Substitutions in a nanobody against a nucleotidyl transferase domain protein

The target is a polymerase nucleotidyl transferase domain-containing protein from Oceanospirillaceae.

Target sequence: MTEDRLMLTLIEHNRSRIIDACQQFQVQRLSLFGSAATDQFNEQASDIDLLVEFNAQLKPTEYSACYFGLLSHLEVLLDRDIDLLTRSSLKNPYLKASIESTQQVLFDAA

Starting nanobody, numbered sequentially rather than by an antibody scheme: QVQLQESGGGLVQPGGSLRLSCAASGTIVSRYAMGWYRQAPGKERELVASIRRRGNTEYAESVEGRFTISRDNVKNTLYLQMNSLKPEDTAMYYCRDYFSDSWGQGTQVTVSS

Predicted structure:
């Protein structure tokens, strides 16, 4: 089983709990992307790359609670470090296009 | 049950330094994202600094370059080193554990001009 399939199995096993966390922390969309398909496997400390979009109506004072709350819950749930990127943090248009073309949507509130 | 106890606040002159501590029990400071907030009289509580599980830090623009968030995993304690203090830094300072959504009771920092 490749690293990508092991990662997807971990995600699918926890799908309902991931959805619960997204609802708890006002996530609009959560996607898996990127380096899960790399040739380099670290059995002890593989990161999970996620792209998050929060409810557009979040106040700045609510944002940090939702971001770090989601991050903390997912890190516990998946027992791994999470690289949690926001859509607004994507400044490089080539990286942004690459992520958007390869992402797998895990949760969409719509 | 998570308990967070802040200490290290006090009265300090402008340009001075303070180190705030947040002793934690019922949680592990290296395991979850944590943060420092402050609230001045009549204002909303605002995020000052945060630290992620793997150690990445973020700061409010108003404190960037002057404040440093850190932790000691052996002592299970979160810190905020505050340098070059200004009167506008006067506030009650709180630590927060994001996983449990727990707050400490706060420690007062007063920078008198």
């Amino acid at each position: 089983m490749t690293e990508d399939r092991l990662m997807l199995t971990l995600i699918e096993h926890n799908r309902s709990r991931i959805i619960d966390a997204c609802q708890q922390f006002q996530v609009q969309r959560l996607s898996l992307f990127g380096s899960a398909a790399t040739d380099q496997f670290n059995e002890q400390a593989s990161d999970i790359d996620l792209l998050v979009e929060f409810n557009a109506q979040l106040k700045p004072t609510e944002y940090s609670a939702c971001y770090f709350g989601l991050l903390s819950h997912l890190e516990v749930l998946l027992d791994r470090d999470i690289d949690l990127l926001t859509r607004s943090s994507l400044k490089n248009p080539y990286l942004k296009a690459s992520i958007e073309s390869t992402q797998q949507v895990l949760f969409d509130a719509a | 049950q998570v308990q967070l106890q802040e200490s290290g606040g006090g009265l300090v002159q402008p340009g001075g330094s303070l180190r705030l501590s947040c002793a934690a029990s019922g949680t592990i400071v290296s395991r979850y994202a944590m943060g420092w907030y402050r609230q001045a009289p009549g204002k909303e509580r605002e995020l000052v600094a945060s630290i992620r599980r793997r150690g990445n830090t973020e700061y409010a623009e108003s404190v960037e370059g002057r404040f440093t968030i850190s932790r000691d995993n052996v002592k299970n304690t979160l810190y905020l080193q505050m340098n070059s203090l200004k009167p506008e830094d006067t506030a009650m300072y709180y630590c927060r554990d994001y996983f449990s959504d727990s707050w400490g009771q706060g420690t007062q920092v007063t920078v008198s001009s």

All structures and effects on binding described here are computed predictions, not measurements.

Step 1. Arg31→Met/Phe99→Gln alters two nanobody loops. Arg31 in CDR1 has no steady partner, while Phe99 in CDR3 rests against the target's helical residues Ser72, His73 and Val76, with a backbone hydrogen bond to His73. The result is a large predicted loss, and the starting design remains the baseline. The variant cannot be placed reliably on the target. Losing the aromatic ring is the likelier cause, though the two substitutions are not separated.

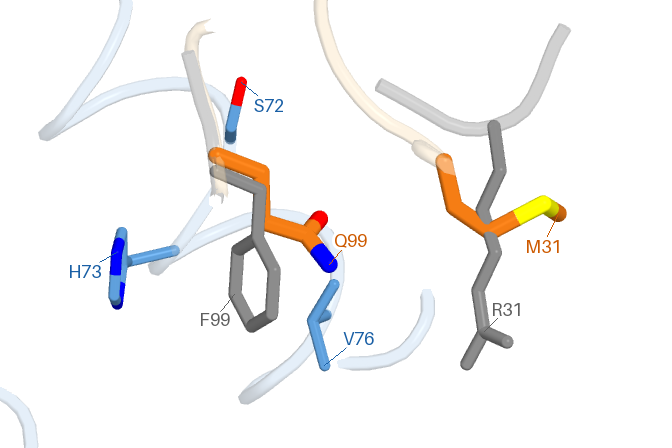
Arg31→Met/Phe99→Gln is overlaid on the earlier pose, with old side chains gray, new ones orange, and target Ser72, His73 and Val76 blue. The close-ups each come from a single predicted structure, whose polar contacts are dashed; a bond that most other predictions lack is treated as absent in the text.

Step 2. Arg96→Trp replaces a CDR3 residue that only grazes target Ala65. Predicted affinity is lower, so arginine stays. No dependable binding arrangement emerges, and so light an original contact does little to explain why.

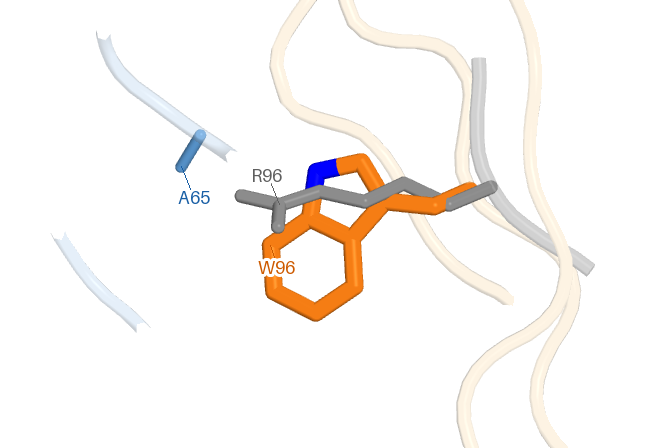
Arg96→Trp is shown beside target Ala65.

Step 3. Arg52→Glu reverses a charge in CDR2, where arginine lies against target Leu71 and hydrogen-bonds to the backbone of target Ile82. The substitution is predicted to be harmless, but brings no gain and is not kept. Glutamate loses both contacts and sits near the like charge of target Glu75, suggesting that little depends on this side chain.

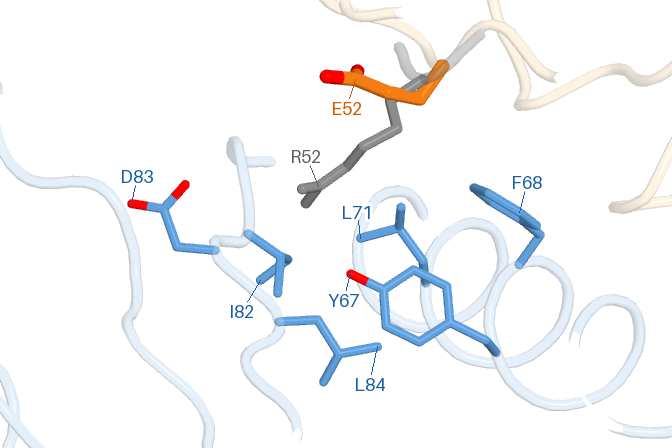
Arg52→Glu is shown with target Tyr67, Phe68, Leu71 and Ile82.

Step 4. Arg53→Lys/Arg54→Asn changes two CDR2 residues facing acidic parts of the target. Arg53 leans on target Glu75, hydrogen-bonds to its backbone and forms a salt bridge with Asp81; Arg54 pairs with target Asp47 and Asp83 and touches Asp81. Predicted affinity is about the same, and the baseline stands. Lys53 merely brushes its partners and Asn54 has no steady contact, while nanobody Arg52 gains packing against target Tyr67. The salt bridges may be worth little, as often happens where water competes for charges, or the new packing may compensate.

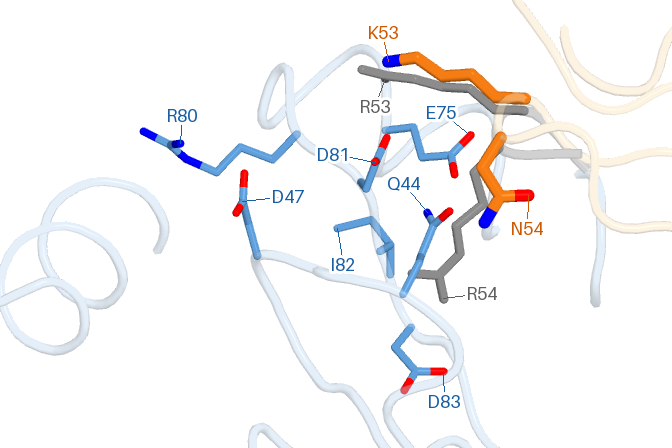
Arg53→Lys/Arg54→Asn is shown among target Asp47, Glu75, Asp81 and Asp83.

Step 5. Ala33→Val enlarges a CDR1 residue that touches target Phe68 and makes a backbone hydrogen bond to target Ser72. The modelled interface improves, and Val33 enters the baseline. Valine keeps both interactions and adds packing against target Leu71 and Ser72. Nanobody Arg52 and Arg53 also gain salt bridges to target Glu75 and Asp79, respectively. The branched side chain probably fills nonpolar space along the helix that alanine leaves open.

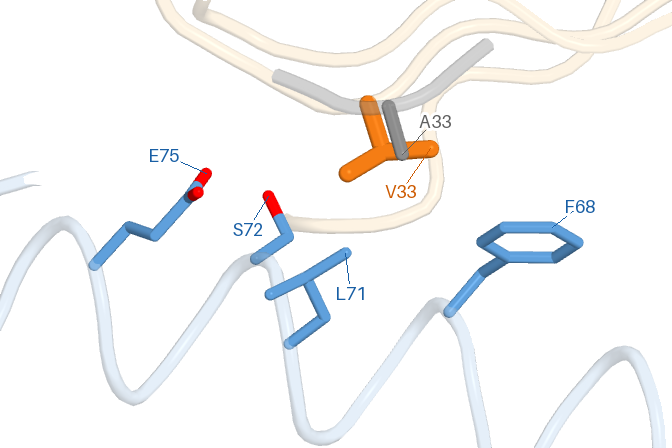
Ala33→Val is shown with target Phe68, Leu71, Ser72 and Glu75.

Step 6. Ser50→Arg/Arg53→Gln alters CDR2, where Ser50 sits against target Phe68 and Arg53 engages target Glu75, Asp79, Arg80 and Asp81. The pair is predicted to diminish binding sharply and is dropped. The position of the bound nanobody becomes uncertain. A long, charged side chain may fit badly beside the target's aromatic ring, but removing the charge at position 53 could also contribute.

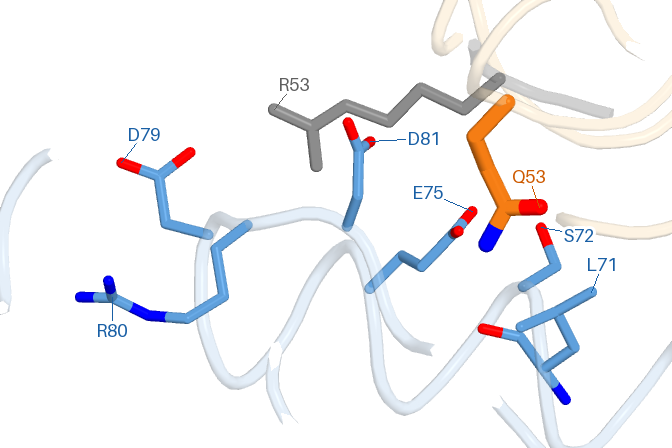
Arg53→Gln is overlaid on the earlier pose near target Glu75, Asp79, Arg80 and Asp81.

Step 7. Tyr32→Asn removes a CDR1 ring that lies against target Val76. This brings a predicted gain, and Asn32 is carried forward. Asparagine only skims target Ser72 and Val76, but nanobody Arg31 now settles against Val76, while nanobody Arg53 loses its hydrogen bond to the target backbone. The benefit may come from a small adjustment of the loop, although these contacts offer no clear explanation.

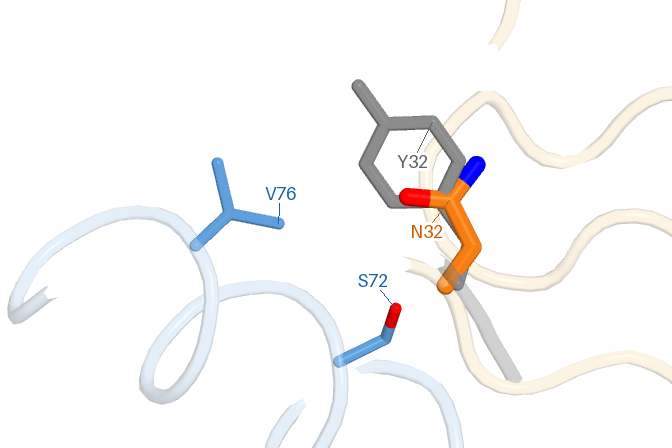
Tyr32→Asn is shown beside target Ser72 and Val76.

Step 8. Tyr98→Phe takes the hydroxyl off a CDR3 ring that contacts target Ala65 and Phe68. Predicted affinity is higher, making this the new baseline. The ring keeps the same partners. Burying a hydroxyl without a good hydrogen bond is costly, so this nonpolar patch plausibly prefers the plain ring.

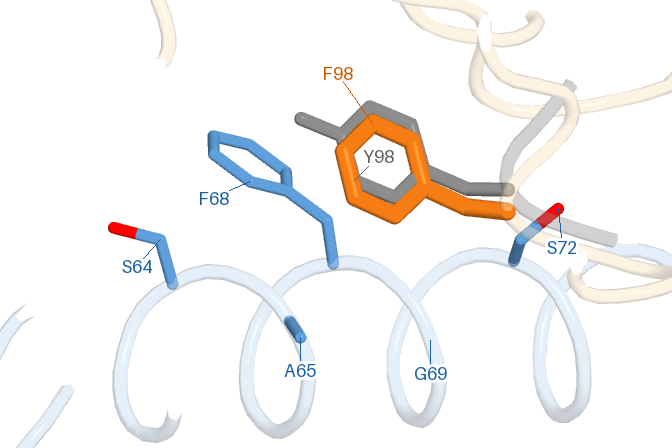
Tyr98→Phe is shown with target Ser64, Ala65, Phe68 and Gly69.

Step 9. Phe99→Pro replaces the CDR3 ring spanning target Ser72, His73 and Val76. The modelled interface deteriorates severely, and phenylalanine is retained. No convincing bound arrangement is found. Proline offers much less surface, restricts the backbone and lacks an amide hydrogen to donate, any of which could upset the loop's fit.

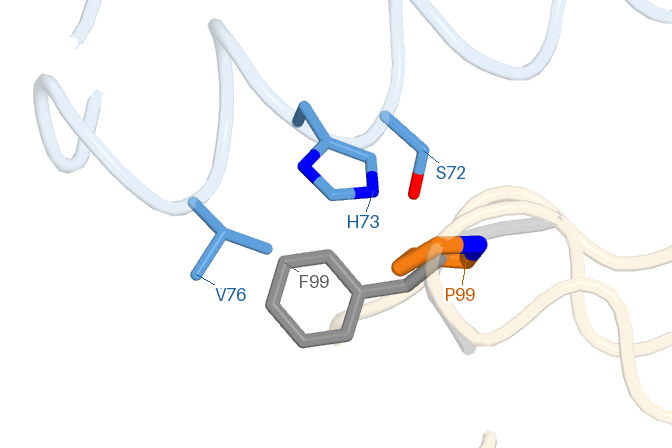
Phe99→Pro is overlaid on the earlier pose beside target Ser72, His73 and Val76.

Step 10. Phe99→Lys puts a flexible, charged chain in place of the same ring on target Ser72, His73 and Val76. It is predicted to be very harmful and is discarded. The complex again has no trustworthy geometry. Lysine has reach and an ordinary backbone, which suggests that the missing feature is a broad nonpolar face.

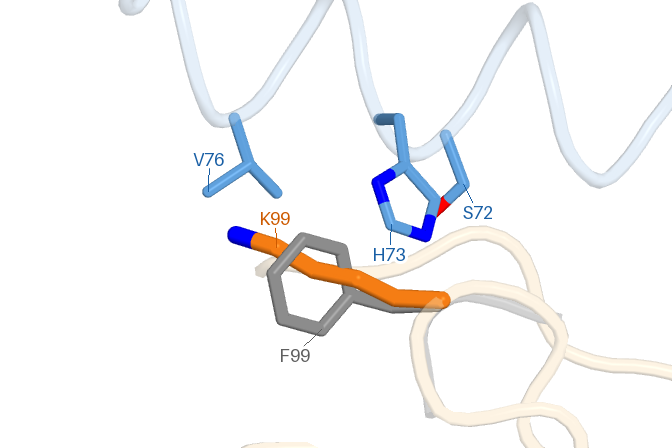
Phe99→Lys is superimposed on the earlier pose with target Ser72, His73 and Val76.

Step 11. Phe98→Trp enlarges the CDR3 ring that rests on target Ala65 and Phe68. A large predicted loss follows, so Phe98 stays. Tryptophan still meets target Phe68 but loses Ala65, and nanobody Ser50 also loses its contact with Phe68. The double ring seems too large for this spot and may push the neighboring surfaces apart.

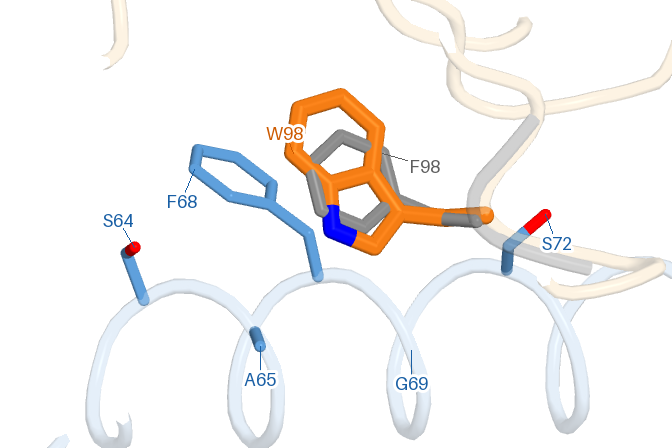
Phe98→Trp is shown with target Ala65, Phe68, Gly69 and Ser72.

Step 12. Phe99→Val swaps the ring covering target Ser72, His73 and Val76 for a smaller hydrophobic group. Predicted affinity is far lower, and the baseline is unchanged. The new contacts cannot be assigned with confidence. Nonpolar character alone appears insufficient, probably because valine cannot cover the same stretch of helix.

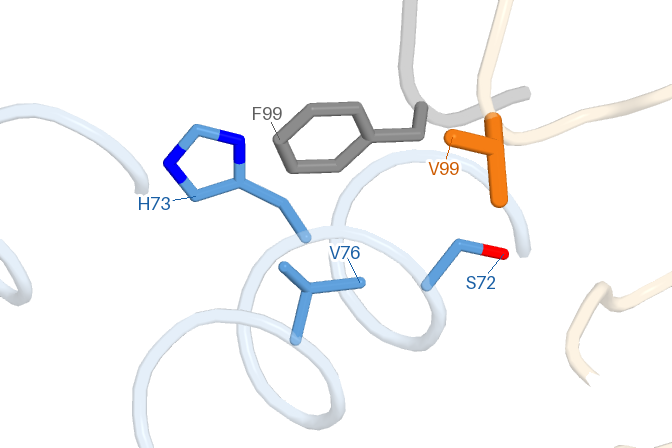
Phe99→Val is shown beside target Ser72, His73 and Val76.

Step 13. Arg52→Lys keeps the positive charge of a CDR2 residue that now touches target Leu71, pairs with Glu75 and hydrogen-bonds to the Ile82 backbone. Predicted binding hardly moves, and arginine remains. Lysine preserves only the Leu71 packing. As in step 3, the polar interactions here look dispensable.

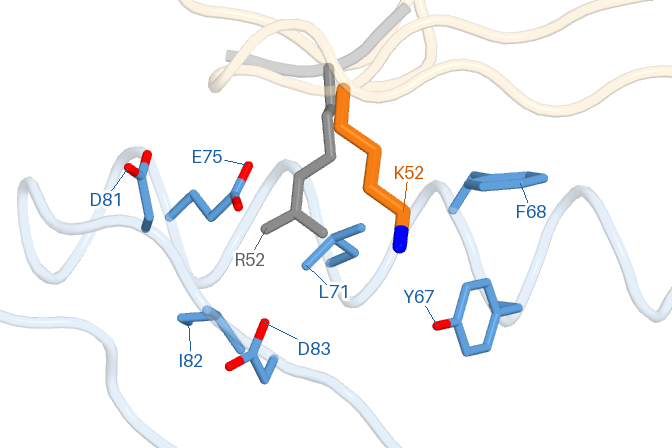
Arg52→Lys is shown among target Leu71, Glu75, Asp81 and Ile82.

Step 14. Ser50→Gln lengthens the small CDR2 side chain that abuts target Phe68. This is predicted to diminish binding greatly and is not adopted. The nanobody finds no well-defined placement. Together with step 6, the result suggests that a long polar side chain is hard to accommodate against this ring.

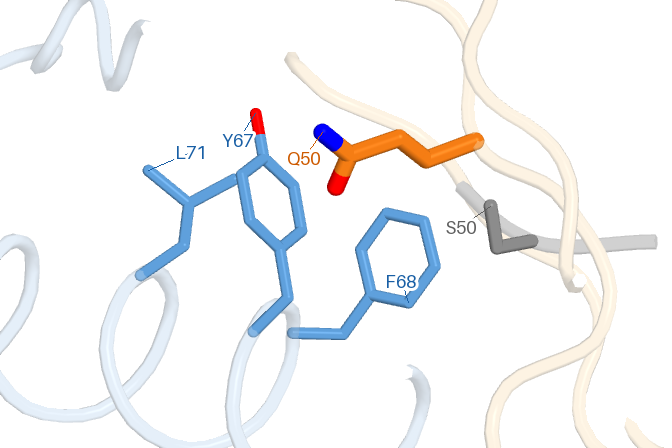
Ser50→Gln is shown with target Tyr67, Phe68 and Leu71.

Step 15. Asn32→Tyr restores the original CDR1 residue where asparagine lightly touches target Ser72 and Val76. The predicted effect is neutral, so Asn32 stays. Tyrosine regains its contact with target Val76 as nanobody Arg31 gives its own up, suggesting that either can cover that spot. The gain of step 7 is not undone here, so any preference for asparagine may depend on the rest of the design, which now includes Phe98.

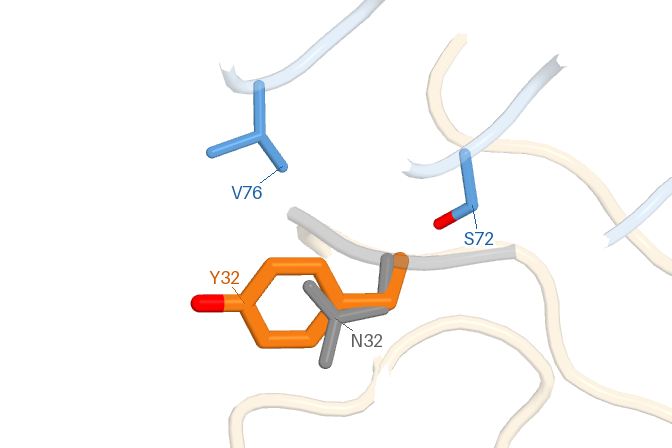
Asn32→Tyr is shown beside target Ser72 and Val76.

Step 16. Ser50→Val/Arg54→Lys changes two CDR2 residues: Ser50 contacts target Phe68, while Arg54 now lies against target Asp81 and pairs with Asp83. The combination is predicted to boost binding and becomes the baseline. Val50 keeps the Phe68 contact, and Lys54 still touches Asp81 but forms its salt bridge with target Asp47 instead. A compact hydrophobic group plausibly suits the aromatic ring better than serine does, though neither substitution can be credited alone.

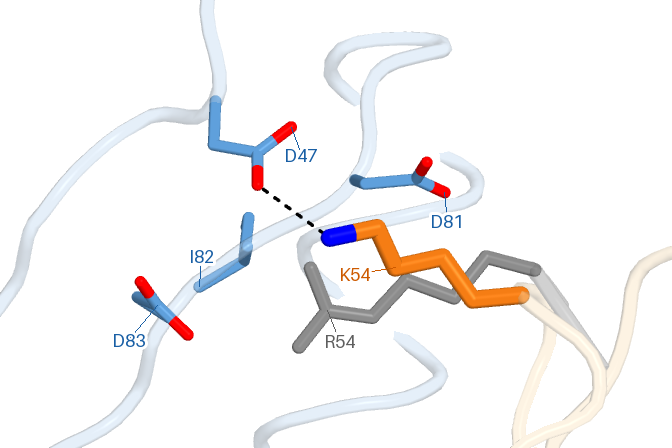
Arg54→Lys is shown with target Asp47, Asp81, Ile82 and Asp83.

The best design overall carries Tyr32→Asn/Ala33→Val/Ser50→Val/Arg54→Lys/Tyr98→Phe. Its interface is confidently modelled, with a large predicted gain over the start.

Final sequence: QVQLQESGGGLVQPGGSLRLSCAASGTIVSRNVMGWYRQAPGKERELVAVIRRKGNTEYAESVEGRFTISRDNVKNTLYLQMNSLKPEDTAMYYCRDFFSDSWGQGTQVTVSS

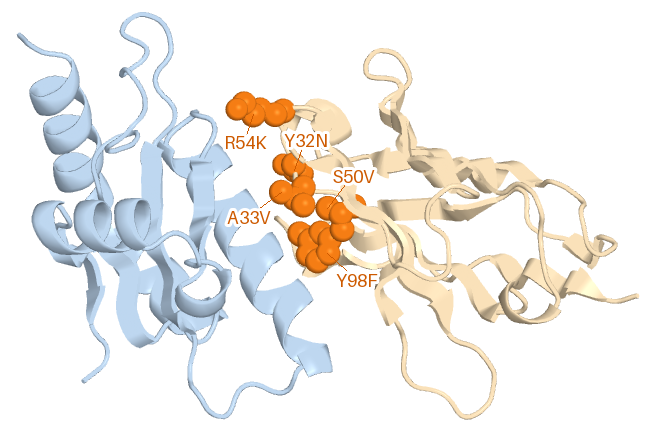
The whole final complex is shown with the target pale blue, the nanobody pale orange, and side chains that differ from the start as orange spheres.

The predictions favor a binder that covers the target's helical face from Ala65 to Val76 with closely fitted nonpolar side chains. Nanobody Phe99 lies over target Ser72, His73 and Val76, and every variant lacking it suffers a large predicted loss. Target Phe68 is surrounded by nanobody Val33, Val50, Phe98 and framework Leu47. Here the models prefer valine to alanine at 33, phenylalanine to tyrosine or tryptophan at 98, and a compact residue at 50.

The nanobody's basic residues at 52 to 54 complement the acidic target surface nearby, but their individual salt bridges appear more negotiable, as does the side chain at 32. The changes to avoid, on these predictions, are removing the ring at 99, placing tryptophan at 96 or 98, and putting a long polar side chain at 50.